A binder for this site on the DUF2442 domain-containing protein from Runella faces mixed chemistry. Short strands present exposed backbone groups and hydrophobic side chains right beside an acidic loop, so covering the nonpolar surface also means finding partners for polar groups that would otherwise face water. All structures and binding effects described here are computed predictions, not experimental results.

Target sequence: MTQLQGYIGIQPTIKKIGFTSGGKMSVEFLDGRKIVTPLNRFPSIEKLSAQQRKAWQIIDGIMFSFVDCDEVYHISQLLGKDEFEK

Starting nanobody (VHH): QVQLVESGGGLVQAGGSLRLSCAASGFTIRGLVAHWYRQAPGKEREWVAAIGTSGTNIHYADSVKGRFTISRDNAKNTVYLQMNSLKPEDTAVYYCNVRKYRFRGRATHYWGQGTQVTVSS

In silico complex, binder last:
């Protein structure tokens, strides 16, 4: 019997949001995956203060935002393929 | 109709405590991120505390950390702010805010009318 490798059919659920000393955002998932991305494609996050960035929120396990931020970000925006998992 | 109503404000001596409540009607706070803000006379509104949809992901402004506690009771449709060790600089109108985030849409904000907190020295 062949076991499926990787994460096909496994929903990523956000554990926490962090920011590196190099000015990148990290998104860590409950399953141990971590995505680290520069912020140049996320100007509304890039403009946040350090206090605002620390006040992150997780919405429905697959989205996130911050205090004084009106935009919500979906995990699909990190990979660039929002309908990939249909 | 949709409404948030804060209560529990008042006059208190420095070092005292107050508990603010924010009751929602016409909608459920379940699934919404909740916040407290405050605005002192002549100053800009400032963020105080936030609590996530499930009661986790709790954050505080540095000026209140260790003294204030945000909480929520989704069954009572209410958000709370317990304020201990109050200082005159905590004097402000306190506002409850809840947010509904939408992917590819604008967040919907619900604001209360505010409740006055006055801390005398």
């Amino acid at each position: 019997m062949t076991q499926l490798q990787g994460y096909i059919g496994i929903q990523p659920t956000i554990k926490k949001i962090g920011f590196t000393s190099g000015g990148k955002m990290s998104v860590e998932f409950l399953d141990g995956r971590k995505i680290v991305t520069p912020l140049n494609r996320f100007p509304s996050i890039e403009k946040l203060s350090a206090q605002q960035r620390k006040a992150w929120q997780i919405i429905d396990g697959i989205m996130f935002s911050f205090v004084d931020c009106d935009e919500v970000y979906h995990i699909s925006q990190l990979l660039g393929k929002d309908e990939f998992e249909k | 109709q949709v409404q948030l109503v804060e209560s529990g404000g008042g006059l208190v001596q420095a070092g005292g405590s107050l508990r603010l409540s924010c009751a929602a009607s016409g909608f459920t706070i379940r699934g919404l991120v909740a916040h407290w803000y405050r605005q002192a006379p002549g100053k800009e509104r400032e963020w105080v505390a936030a609590i996530g949809t499930s009661g986790t992901n709790i954050h505080y402004a540095d000026s209140v950390k260790g003294r204030f506690t945000i909480s929520r009771d989704n069954a009572k449709n209410t958000v709370y702010l317990q304020m201990n060790s109050l200082k005159p600089e905590d004097t402000a109108v306190y506002y409850c805010n809840v947010r509904k985030y939408r992917f590819r849409g604008r967040a919907t904000h619900y604001w209360g009318q505010g409740t006055q907190v006055t801390v005398s020295s």

Residues are numbered sequentially along each chain, not by an antibody scheme. Each mutant is made from and compared with the template, the best design so far.

## N57W

N57W, in CDR2, ranks far worse than the starting template. The binder's Asn57 rests against target Trp56 and makes a backbone hydrogen bond to target Gln57. The mutant cannot be placed reliably, perhaps because an indole is too bulky where the chains approach so closely.

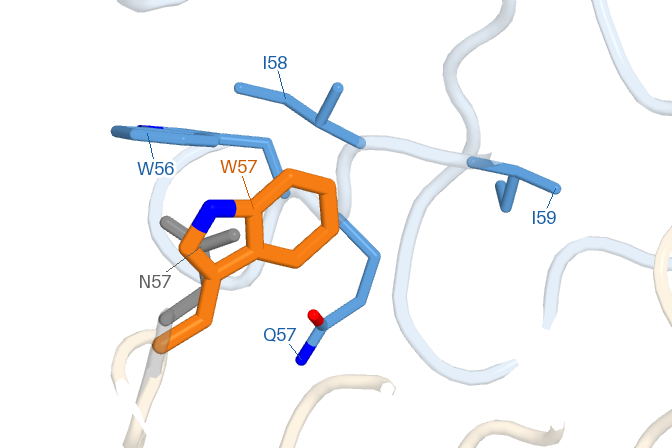
N57W overlaid on the template's pose, with the old side chain in gray, the new one in orange, and target Trp56, Gln57, Ile58 and Ile59 in blue. In every panel, a dashed line is a polar contact in that particular model; only those that persist from model to model count as bonds in the text.

## I51E

Predicted affinity is essentially unchanged by I51E, and the template stays. Both isoleucine and glutamate only graze target Gln57, which suggests that this CDR2 side chain contributes little to the interface.

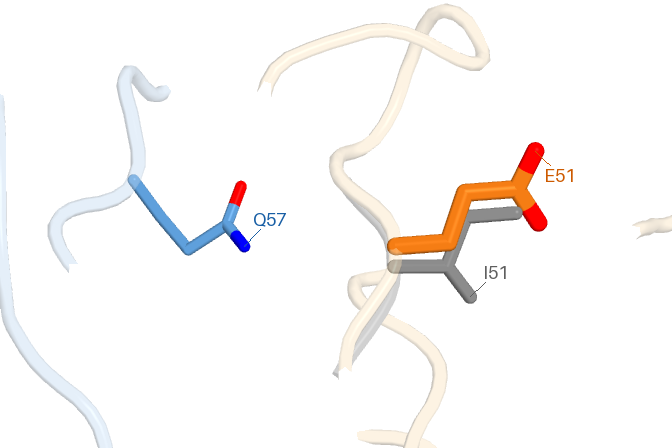
I51E beside target Gln57.

## A107M

The CDR3 mutation A107M is expected to hurt badly. The binder's Ala107 lies against target Asp70, and with methionine no dependable binding pose emerges. A long nonpolar side chain may find neither room nor a suitable partner at the acidic loop.

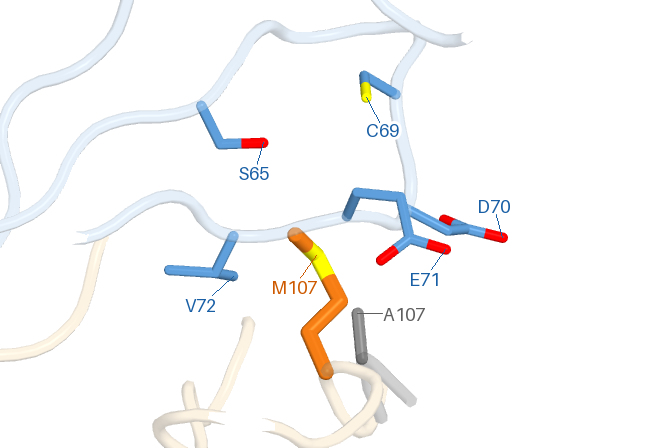
A107M with target Ser65 and Cys69 through Val72.

## T56S/R99D

With T56S/R99D, predicted affinity decreases sharply. In the template, Thr56 hardly reaches target Gln57, whereas Arg99 forms a salt bridge with target Asp68. The mutant's pose is uncertain. Turning attraction into repulsion between carboxylates is the likelier cause, although neither mutation is tested alone.

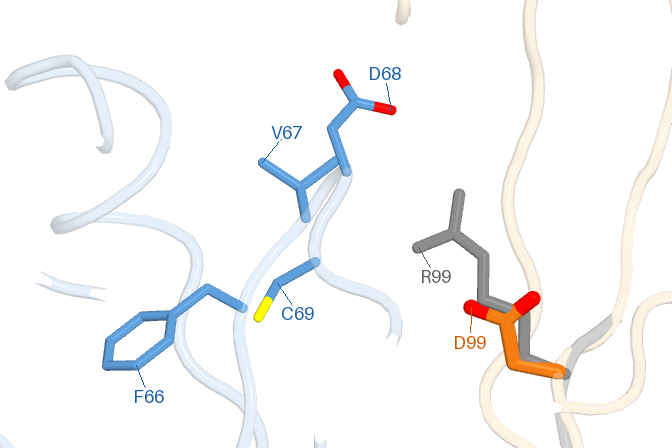
R99D overlaid on the template's pose, with target Phe66, Val67, Asp68 and Cys69.

## G52Y

The G52Y mutant ranks far worse. Gly52 in CDR2 makes a backbone hydrogen bond to target Gln57, and tyrosine leaves the complex without a convincing arrangement. Having no side chain probably lets glycine sit close to the target strand.

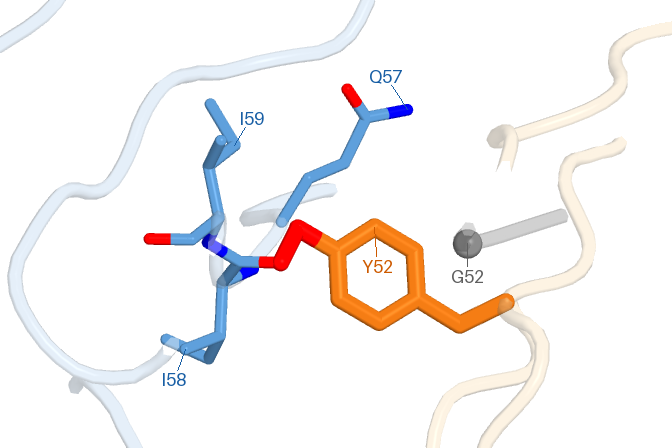
G52Y with target Gln57, Ile58 and Ile59.

## T53E/H59R

Together, T53E/H59R is expected to hurt. The binder's Thr53 only brushes target Ile58, while Glu53 meets target Ile59 but brings its negative charge near target Asp60. The binder's His59 hydrogen-bonds to the backbone of target Lys54 and Trp56, and Arg59 keeps only the Lys54 bond while lying against Ala55 and Trp56. The binder's Tyr101 also loses its bond to the backbone of target Cys69. Repulsion and lost hydrogen bonds could both contribute.

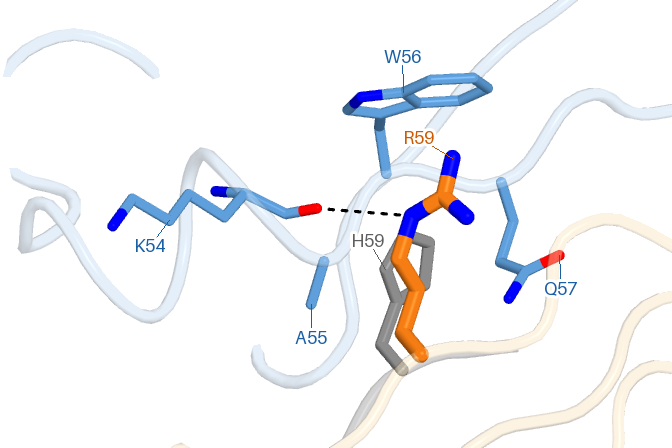
H59R with target Lys54, Ala55, Trp56 and Gln57.

## R99L/F103L

Predicted affinity decreases for R99L/F103L, and its pose is unresolved. One mutation removes the salt bridge to target Asp68, and the other removes a CDR3 ring that sits against target Val72, His74 and Gln77. Leucine supplies neither charge nor a flat aromatic face, so either loss may matter.

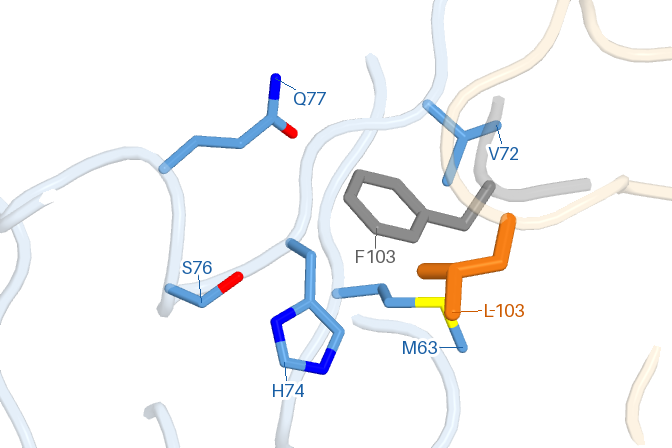
F103L with target Met63, Val72, His74, Ser76 and Gln77.

## G52Y/Y101I

G52Y/Y101I ranks far worse, with no reliable placement. The template's Tyr101 covers target Ile59, Ser65, Asp70 and Val72 and hydrogen-bonds to the backbone of Cys69. Isoleucine lacks its reach and hydroxyl, but G52Y alone is already very damaging, so the cost of Y101I cannot be separated.

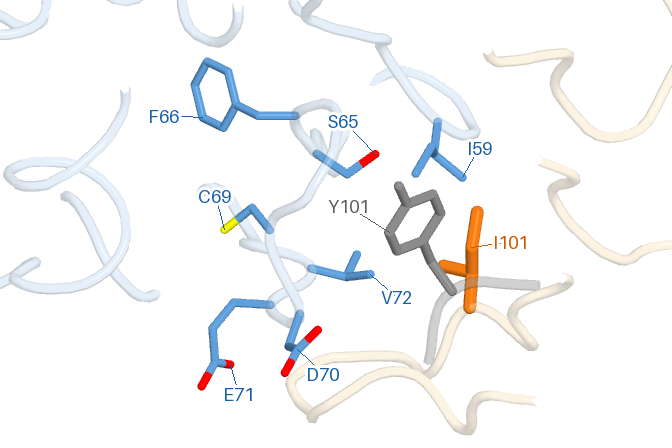
Y101I with target Ile59, Ser65, Phe66 and Cys69 through Val72.

## L32M

L32M, in CDR1, is expected to help, and this mutant becomes the template. Neither leucine nor methionine makes steady contact with the target, so direct contacts do not explain the gain. In the new template, Tyr101 also bonds to the backbone of target Phe66 and Phe103 also reaches target Met63, which might reflect an indirect adjustment of the loops.

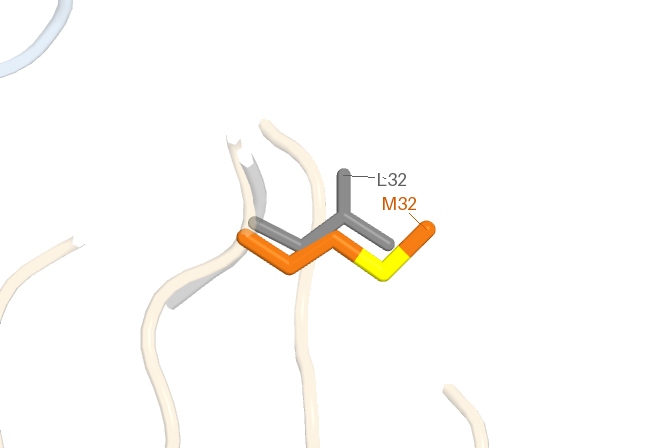
L32M, with no target residue near enough to be drawn.

## G52L

Adding G52L to the Met32 template makes predicted affinity decrease steeply. As in the G52Y single mutant, a pose with a backbone hydrogen bond to target Gln57 gives way to an uncertain one. Aliphatic and aromatic replacements both fare poorly, pointing to a need for glycine's small size or backbone flexibility.

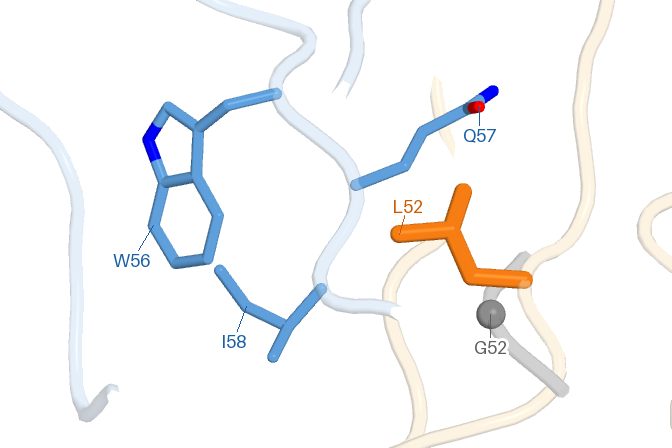
G52L with target Trp56, Gln57 and Ile58.

## G52Y/Y101L

The G52Y/Y101L mutant ranks worse. Tyr52 leans on target Gln57 in place of the backbone hydrogen bond. Leu101 still touches target Asp70 and Val72, but gives up Ile59, Ser65 and the bonds to Phe66 and Cys69.

Elsewhere, the binder's His35, Trp47 and Ala50 gain contacts at target Val67 or Asp68, while its Val33, Trp47 and Asn57 lose contacts along target Ala55 to Gln57. The binder seems to shift to accommodate tyrosine, though why this mutant suffers less than the earlier G52Y mutants is unclear.

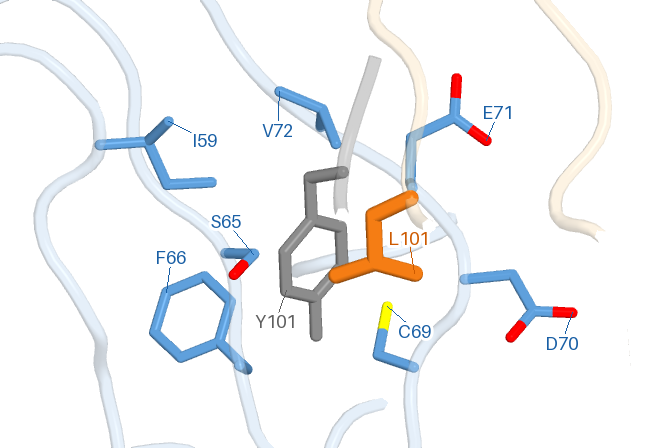
Y101L with target Ile59, Ser65, Phe66 and Cys69 through Val72.

## Y101Q/F103L

Y101Q/F103L is expected to hurt severely and yields no trustworthy pose. The template's two rings together cover a patch that includes target Ile59, Met63, Val72 and His74. Glutamine can hydrogen-bond and leucine is hydrophobic, but the pair probably cannot reproduce that broad coverage.

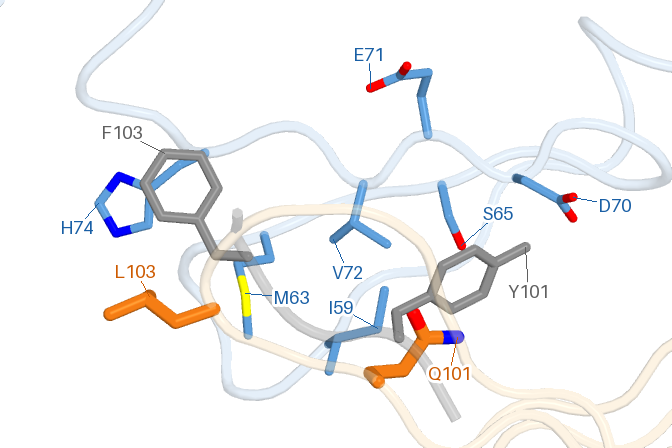
Y101Q/F103L with target residues including Ile59, Met63, Ser65, Val72 and His74.

## F103S

Predicted affinity decreases with F103S. The binder's Phe103 nestles against target Met63, Val72, His74 and Gln77, whereas serine merely skims target Phe84. A new salt bridge from binder Arg106 to target Asp70 apparently does not compensate. This single mutation supports a role for a large side chain at position 103.

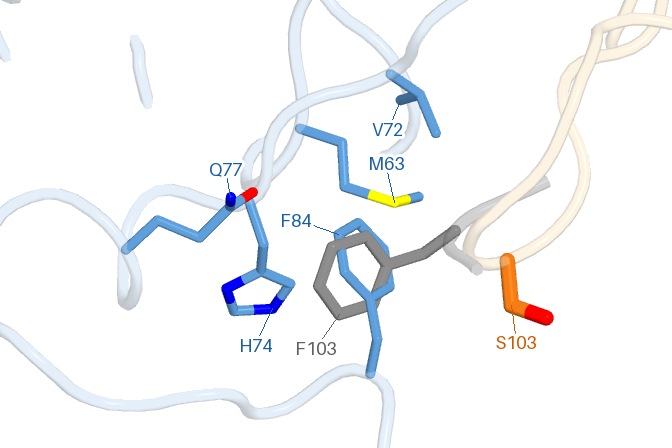
F103S with target Met63, Val72, His74, Gln77 and Phe84.

## Y101L/F103M

Y101L/F103M ranks far worse, and its binding geometry is uncertain. Both replacements are hydrophobic, yet they remove the rings that meet at target Val72, along with tyrosine's hydroxyl. Nonpolar character alone appears insufficient, although the loss cannot be assigned to one position.

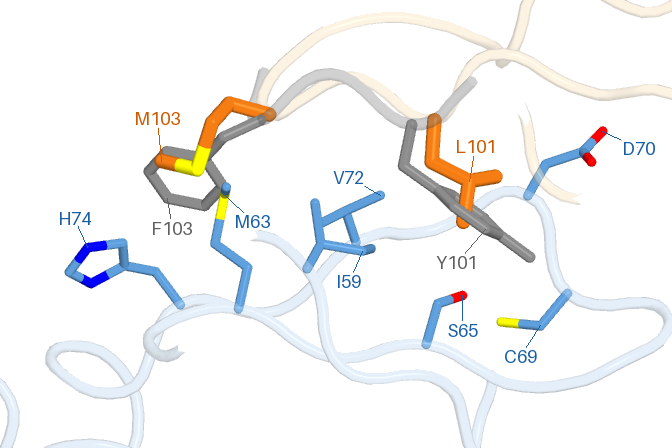
Y101L/F103M with target residues including Ile59, Met63, Cys69, Val72 and His74.

## V33N

The CDR1 mutation V33N is expected to hurt. Valine and asparagine both lie against target Gln57, and the mutant even gains a salt bridge from binder Asp62 to target Lys54. The contacts leave the decline unexplained, though partly burying an amide without a hydrogen-bond partner could be costly.

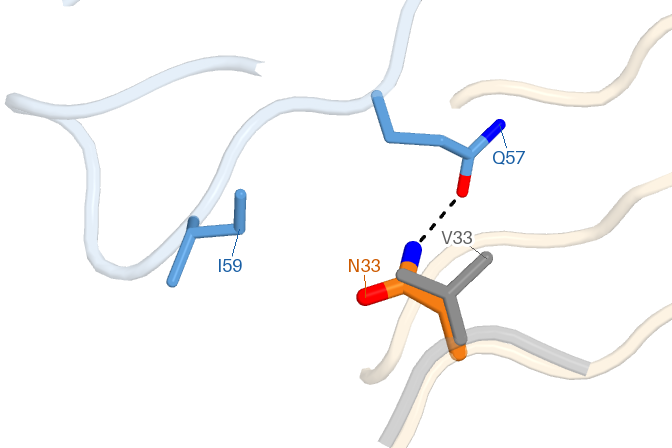
V33N with target Gln57 and Ile59.

## F103W/A107S

With F103W/A107S, predicted affinity increases, and both mutations are kept. Trp103 retains phenylalanine's contacts with target Met63, Val72 and His74, but not Gln77. Ala107 only grazes target Asp70 in this template, and Ser107 has no steady target contact. The broader indole may cover the patch more fully, and serine may suit an exposed position, but neither mutation is tested alone.

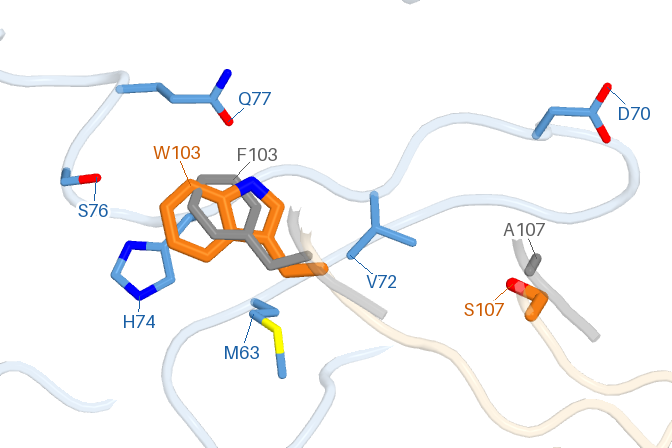
F103W/A107S with target Met63, Asp70, Val72, His74, Ser76 and Gln77.

## What the target wants

The best design overall is L32M/F103W/A107S. It ranks far better than the starting nanobody, and its interface is predicted with moderate confidence.

Final sequence: QVQLVESGGGLVQAGGSLRLSCAASGFTIRGMVAHWYRQAPGKEREWVAAIGTSGTNIHYADSVKGRFTISRDNAKNTVYLQMNSLKPEDTAVYYCNVRKYRWRGRSTHYWGQGTQVTVSS

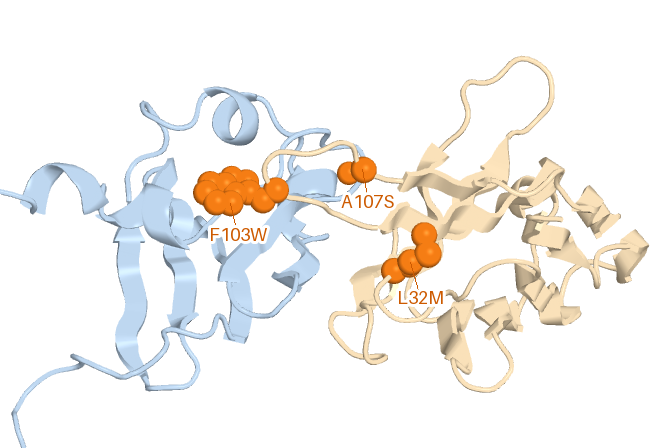
The whole final complex, with the target in pale blue, the binder in pale orange and the L32M/F103W/A107S side chains as orange spheres.

The predictions favor two aromatic side chains in CDR3: tyrosine at 101 over target Ile59, Ser65 and Val72, and a large ring at 103 over target Met63, Val72 and His74. The best-ranked combination has tryptophan there, with Ser107 and Met32, neither of which steadily touches the target. Arginine remains the favored choice at binder position 99, although it is only changed in double mutants. It pairs with target Asp68 at the start and bonds to the backbone of Cys69 and Asp70 in the final model.

Along target Lys54 to Gln57, the predictions favor a close fit, with glycine at binder position 52, valine at 33, and the hydrogen-bonding Asn57 and His59. The framework also takes part, with Tyr37 bonding to target Asp68 and Trp47 resting on target Gln51, Ala55 and Val67, though no mutant tests either.

The predictions argue against bulk at binder positions 52, 57 and 107, asparagine at 33, and non-aromatic replacements at 101 and 103. More tentatively, they disfavor acidic side chains near target Asp60 or Asp68.